Biochemist: Which surface of the target does the binder cover, and what are the sequences?

Structural biologist: It covers a mostly helical face of a ferredoxin from Bacillota, where a small nonpolar patch adjoins several acidic side chains. All structures and outcomes here are computed predictions, untested by experiment.

Biochemist: So we have the target: MIYKSEDSERRAAFATADKMAAAAKTAPKGSGKDKVITLILDGNDKTVLSAHMRDIAEETGAAFFERDAGNVDASQCVVLIGVRSEPFGMDHCGMCGFKNCGEMAKAGANCAFNITDLGIAIGSAVSVAADNRIDNRVLYSAGQAALRMNCFPSDVRVCFGIPLSTTSKSIFFDRDPNHVML

And the starting design, a 93-residue minibinder: GFSEKEEEAMVMAIAMLQIMDKKLKNGKKLTKKKVKRRLRKAKKRLKKYAKTPTEKEVVELIRRAIKKVNGKPKEMRKLFREAIAELEEYLNQ

Predicted complex (target, then binder):
């Protein structure tokens, strides 16, 4: 068998995506409860993700969604990492800024421990990507689009998308300084 | 068959049509101008990689759909569903 480099690069990106999922799973979590969920998208599902990103750009005028959709299109695959919305239920907590978990839930807000766990899991996952020399970027925009796809369980309300790339010139060097998120 | 890039553009077009159809089903407003802009972008993506006669037929399918956009929700939804069916038929060849 003779393997062309493009095929080998694609396989490496997917192997890394699998390791990123494992890293998100084993990342430290509050009280040890595992609420972090990962998905790996390629092919048609990756294209649907970028279509939702472009729809959000059209709806909101936030041009960075379209720029980021281009990054998704050019990537080998996308790792989505989300967290289930479930308060920890700690008495006298208040870390989310609400009086108690009941008030937080009524407001439709997110538990601070859920979000912290998600951040640690994402950090763990992208450290694996770096160790494998797989170029990537954590995209809030891809997370928003993923929620519209309904590919996560319904209690996932926060997620991020991480397109993976192996190109010689980084696909993420396409930023216009006038088209930033904030 | 279609090239990988052309198939990707066709799937993108289908996804965009489905998103617009669902918005209209749910009572959201889509102006004629906004719909045409979305379809012109889809056409541009398809045209970029279209080389074969069959690939060019798909570009013409979108061009004809653009001409039929009239801003009337029921008629636009019918147009979107017809375009989706035609694109899916091409993808199943």

Each mutant is compared with the parent, the best design so far. Would P73A disrupt binding?

Structural biologist: No, predicted binding looks undisturbed. Binder position 73, in helix 4, makes no lasting contact with the target as proline or alanine. The parent stays.

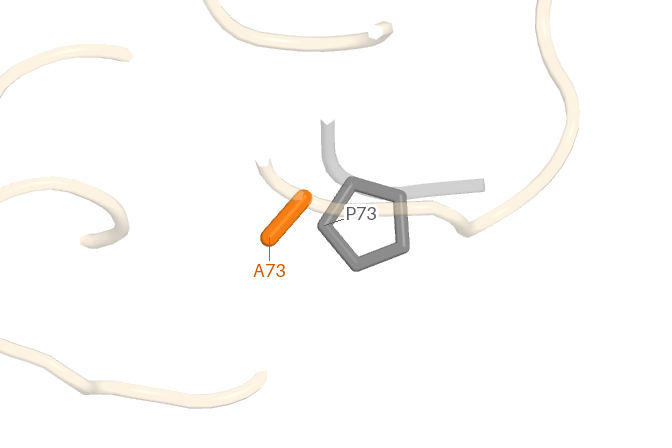
P73A, with no target residue near enough to draw; close-ups show old side chains in gray, new in orange and target residues in blue. Here and below, any dashes link polar atoms that lie close in one sampled model; the text follows the consensus of the predictions, so the two can differ.

Biochemist: Do A15T and K23R together tend to improve or spoil binding?

Structural biologist: They are predicted to spoil it. In binder helix 1, Arg23 keeps the lysine's salt bridges to target Asp55 and Glu59. Thr15 still meets target Val48 and adds Ala51, while binder Met16 and Ile19 lose Ala51. Threonine may crowd that patch, but neither substitution is isolated.

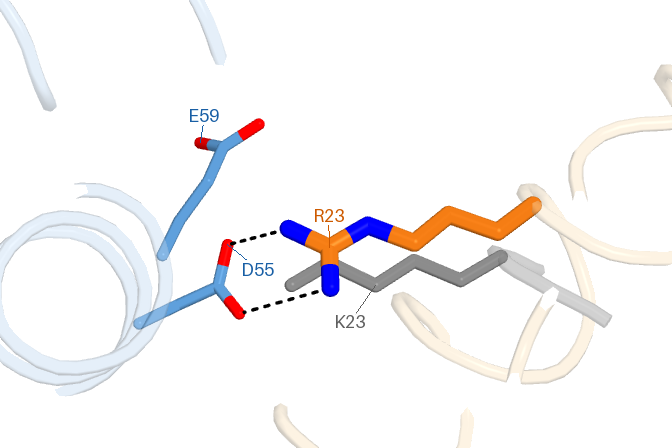
K23R beside target Asp55 and Glu59.

Biochemist: Will the target be bound less tightly after K43R?

Structural biologist: No, about equally tightly in the prediction. This helix 2 position keeps its charge and stays clear of the target either way. The parent keeps its lysine.

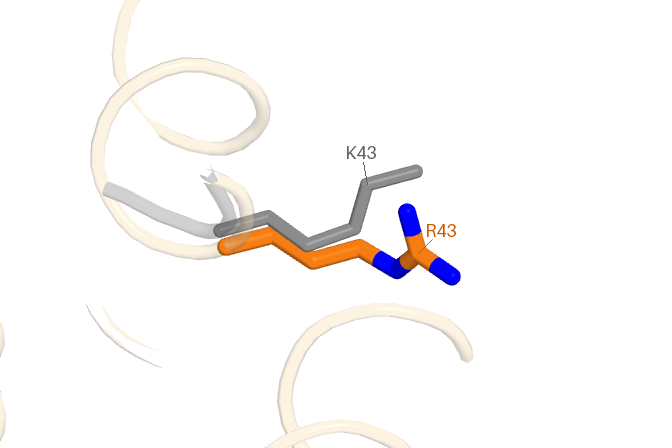
K43R, with no target residue close enough to show.

Biochemist: How would E8N with R45Y change engagement?

Structural biologist: Predicted engagement weakens. Binder Glu8 sits near target Asp73, and binder Arg45 near target Arg54, both potentially repulsive pairings. Asn8 merely grazes target Thr47, while Tyr45 rests against Arg54 and hydrogen-bonds to it. That sounds favorable, so the contacts explain little, though binder Met16 loses target Ala51.

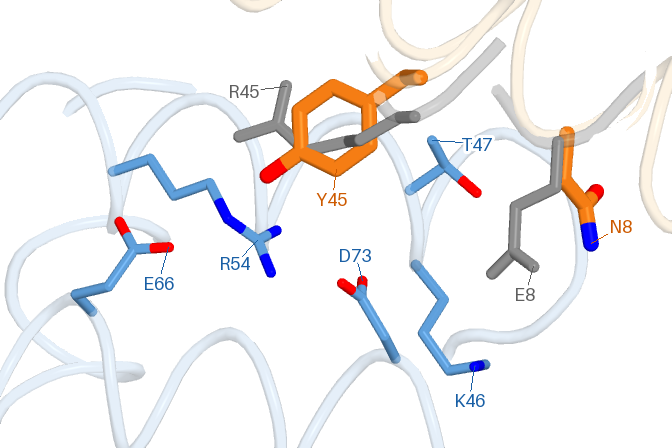
E8N and R45Y among target Thr47, Arg54, Glu66 and Asp73.

Biochemist: Would V11A with R38M disrupt binding?

Structural biologist: Yes, modelled binding suffers. Ala11 hardly reaches target Asn44 and Thr47, which the valine lies against. Met38 still touches target Asp55 and Glu58 but cannot form the arginine's salt bridge to Asp55. Losing charge beside these acids is a plausible cost, though either substitution could contribute.

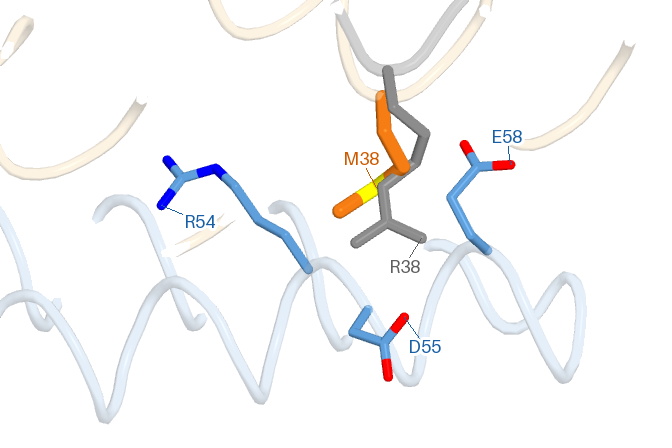
R38M beside target Arg54, Asp55 and Glu58.

Biochemist: Is I19L with K23Y likely to improve or spoil binding?

Structural biologist: It spoils predicted binding badly, leaving no reliable placement for the binder. In the parent, Ile19 fits against target Ala51, His52 and Asp55, and Lys23 pairs with Asp55 and Glu59. Leucine branches differently and tyrosine lacks the charge, but I cannot divide the blame.

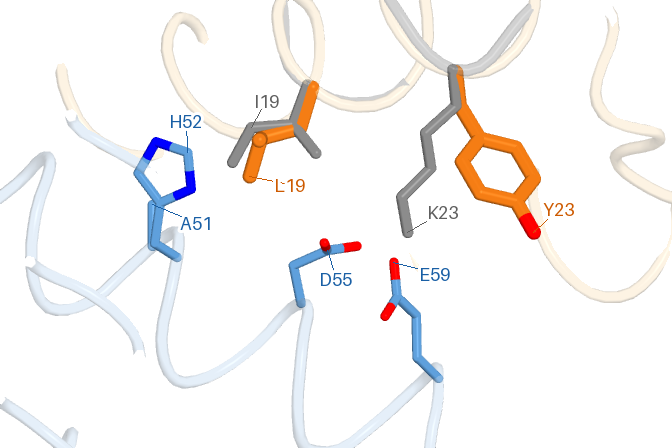
I19L and K23Y laid onto the parent's pose, near target Ala51, His52, Asp55 and Glu59.

Biochemist: Will binding be less tight after K41L and R45P?

Structural biologist: Yes, far less tight by prediction, and again the pose is uncertain. Leucine cannot reproduce binder Lys41's salt bridges to target Glu58 and Glu66. Proline at 45 lacks a backbone amide hydrogen and may distort helix 2. Either could be responsible.

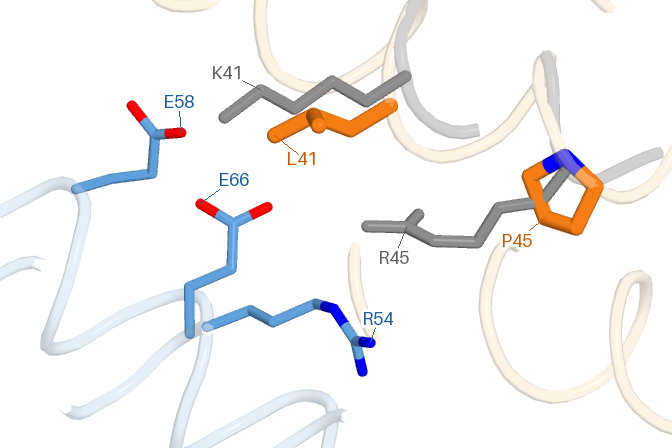
K41L and R45P superimposed on the parent's pose, with target Arg54, Glu58 and Glu66.

Biochemist: How would K23I alone change engagement?

Structural biologist: It greatly weakens modelled engagement. Isoleucine only brushes target Asp55, and the salt bridges to Asp55 and Glu59 disappear. This single substitution suggests that position 23 needs a long, positive side chain, and losing that could also explain the mutant containing K23Y.

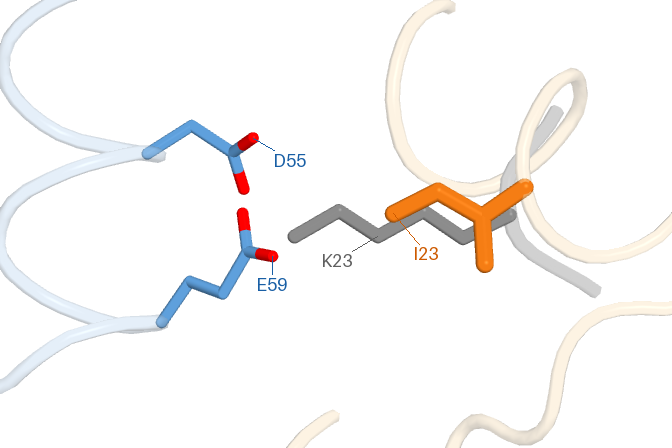
K23I beside target Asp55 and Glu59.

Biochemist: Would E8Q with A42S disrupt binding?

Structural biologist: No, it enhances predicted binding, and this mutant becomes the parent. Gln8 keeps glutamate's length, sheds its charge and hydrogen-bonds to the backbone of target Asp73, which the shorter asparagine does not do. Binder Met16 shifts from target Ala51 to Arg54, and binder Arg45 also settles against Arg54. Position 42 stays off the target, so glutamine is the likelier cause, although it is not isolated.

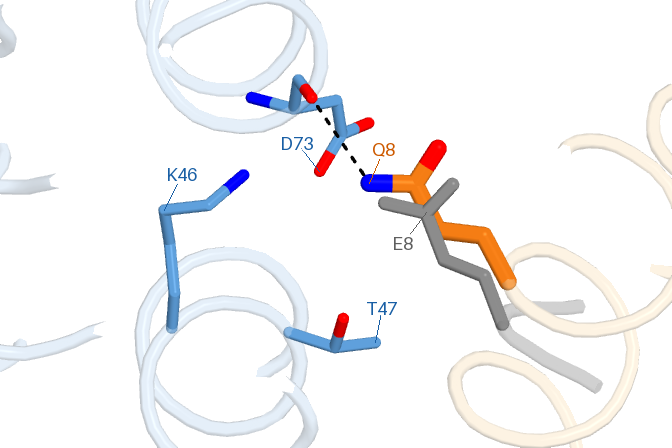
E8Q near target Lys46, Thr47 and Asp73.

Biochemist: Does I19Q with R45W tend to help or harm binding?

Structural biologist: It is predicted to harm it severely, with no trustworthy pose. Glutamine puts a polar amide where binder Ile19 covers target Ala51 and His52, and tryptophan brings a bulky ring where binder Arg45 meets target Arg54. Both could plausibly hurt.

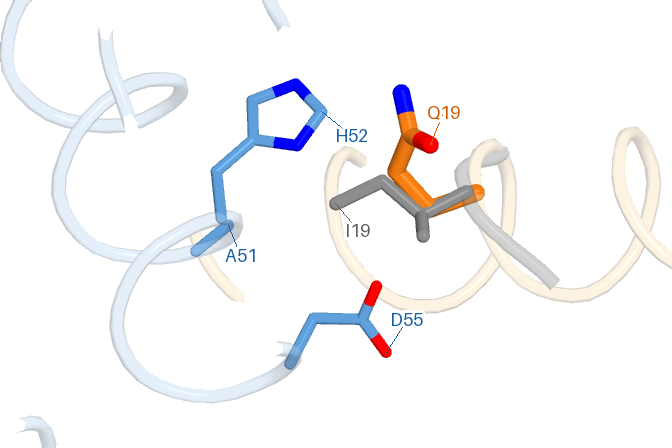
I19Q with target Ala51, His52 and Asp55.

Biochemist: Will the target be held less tightly after E4D and K43R?

Structural biologist: No, computed binding is about the same. Both substitutions conserve charge, and neither position engages the target persistently in parent or mutant. Neither is carried forward.

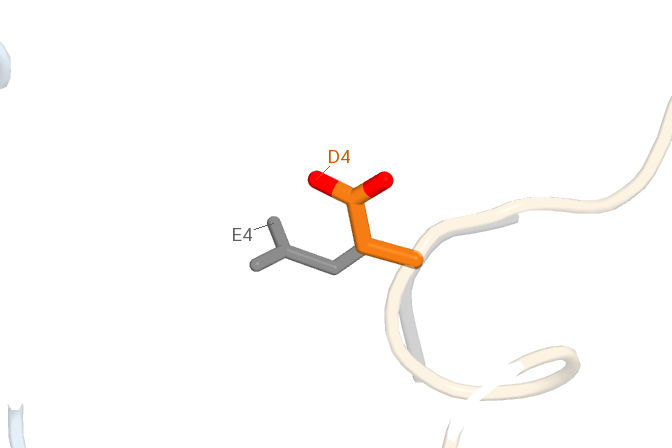
E4D, with no target residue within drawing range.

Biochemist: What would M12A with R45L do to engagement?

Structural biologist: It is expected to weaken it. Binder Met12 spans target Thr47, Ser50, Ala51 and Arg54, whereas alanine just skims Thr47. Leu45 loses the arginine's contact with Arg54. The binder's Gln8 hydrogen bond and Met16's contacts with target Arg54 and Asp55 also go. With both positions changed, this does not show that methionine is needed at 12.

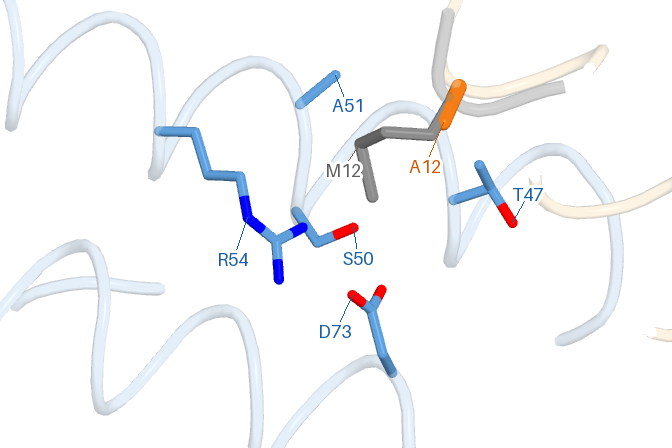
M12A near target Thr47, Ser50, Ala51 and Arg54.

Biochemist: Would R38K disrupt binding?

Structural biologist: Yes, predicted binding is weaker. Lysine keeps the salt bridge to target Asp55 and the contact with Glu58, so local contacts don't explain it. Elsewhere, binder Gln8 loses its hydrogen bond and Met16 slips from target Arg54 to Ala51. Perhaps arginine's broad guanidinium group seats the binder better.

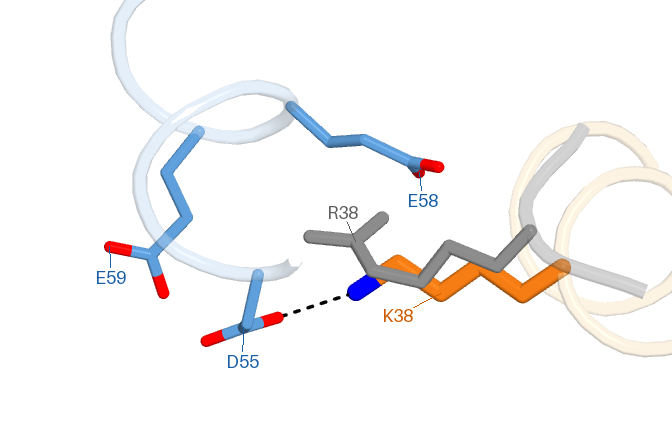
R38K beside target Asp55, Glu58 and Glu59.

Biochemist: Should M16N improve or spoil binding?

Structural biologist: The prediction is that it spoils it. Binder Met16 lies along target Arg54 and Asp55, while the shorter, polar asparagine holds no contact. The Gln8 hydrogen bond disappears too. Methionine's flexible, nonpolar reach probably suits the carbon portions of those charged residues.

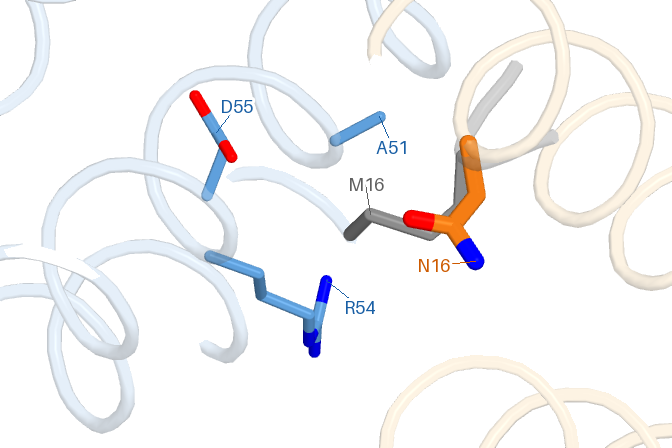
M16N near target Ala51, Arg54 and Asp55.

Biochemist: Will binding be less tight after V11H and M12H?

Structural biologist: No, about as tight in the model. His11 has only slight contact with target Asn44 and Thr47. His12 covers the same residues as methionine and adds a hydrogen bond to target Arg54, while binder Lys41 loses target Glu66. Gains may offset losses, or these positions may simply be tolerant. The parent stays.

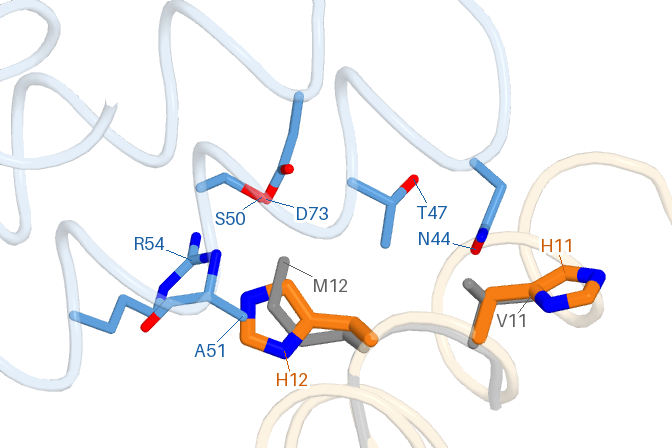
V11H and M12H among target Asn44, Thr47, Ser50, Ala51 and Arg54.

Biochemist: How would M12G change engagement?

Structural biologist: It strengthens predicted engagement, giving a new parent. Glycine gives up methionine's broad contact and only grazes target Thr47 and Ala51. However, binder Gln8 now nestles against target Asp73, and binder Arg45 takes over the Glu66 salt bridge from Lys41. Removing the side chain may let the helices settle better. It also hints that R45L is the costly partner in the M12A mutant, though alanine and glycine need not behave alike.

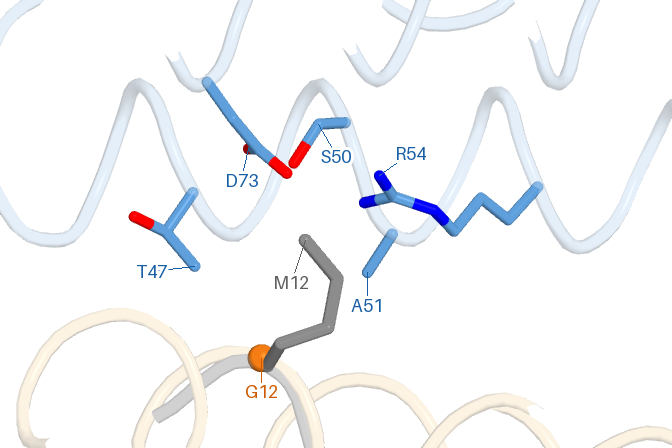
M12G near target Thr47, Ser50, Ala51, Arg54 and Asp73.

Biochemist: Would E4P disrupt binding?

Structural biologist: No, computed binding looks undisturbed. In this parent, Glu4 forms a salt bridge with target Arg10, which proline loses, so that pairing seems dispensable. Proline is also often tolerated near the start of a helix. The parent keeps Glu4.

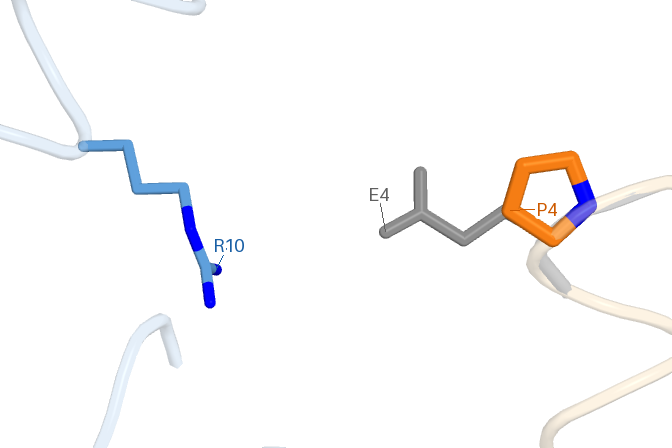
E4P beside target Arg10.

Biochemist: Which design comes out best overall?

Structural biologist: The one carrying E8Q, M12G and A42S. It is predicted to bind better than the starting design, with a confidently modelled interface.

Its sequence is: GFSEKEEQAMVGAIAMLQIMDKKLKNGKKLTKKKVKRRLRKSKKRLKKYAKTPTEKEVVELIRRAIKKVNGKPKEMRKLFREAIAELEEYLNQ

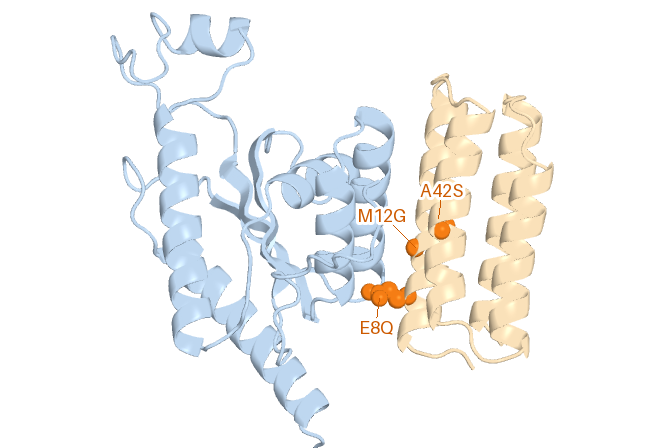
The final complex, with the target pale blue, the binder pale orange and side chains that differ from the start as orange spheres.

Biochemist: So what does this target want from a binder?

Structural biologist: The predictions favor long, positive side chains facing its acidic stretch: binder Lys23 for target Asp55 and Glu59, Arg38 for Asp55, Arg37 and Lys41 for Glu58, and Arg45 for Glu66. The evidence is clearest at 23 and 38, while 37 is never varied.

Along helix 1, they favor nonpolar contact: binder Ala15 on target Val48, Met16 along Arg54 and Asp55, and Ile19 over Ala51 and His52, though 15 and 19 change only in paired substitutions. Neutral glutamine appears to suit position 8, beside target Asp73, and glycine does best at 12 despite touching less. Binder positions 4, 43 and 73 tolerate the substitutions tried.

The predictions argue against removing the charge at 23, putting a short polar residue at 16, or assuming lysine can replace arginine at 38. Replacing Arg45 also looks risky despite its positive neighbor on the target, since every mutant that does so fares worse, though always alongside another substitution.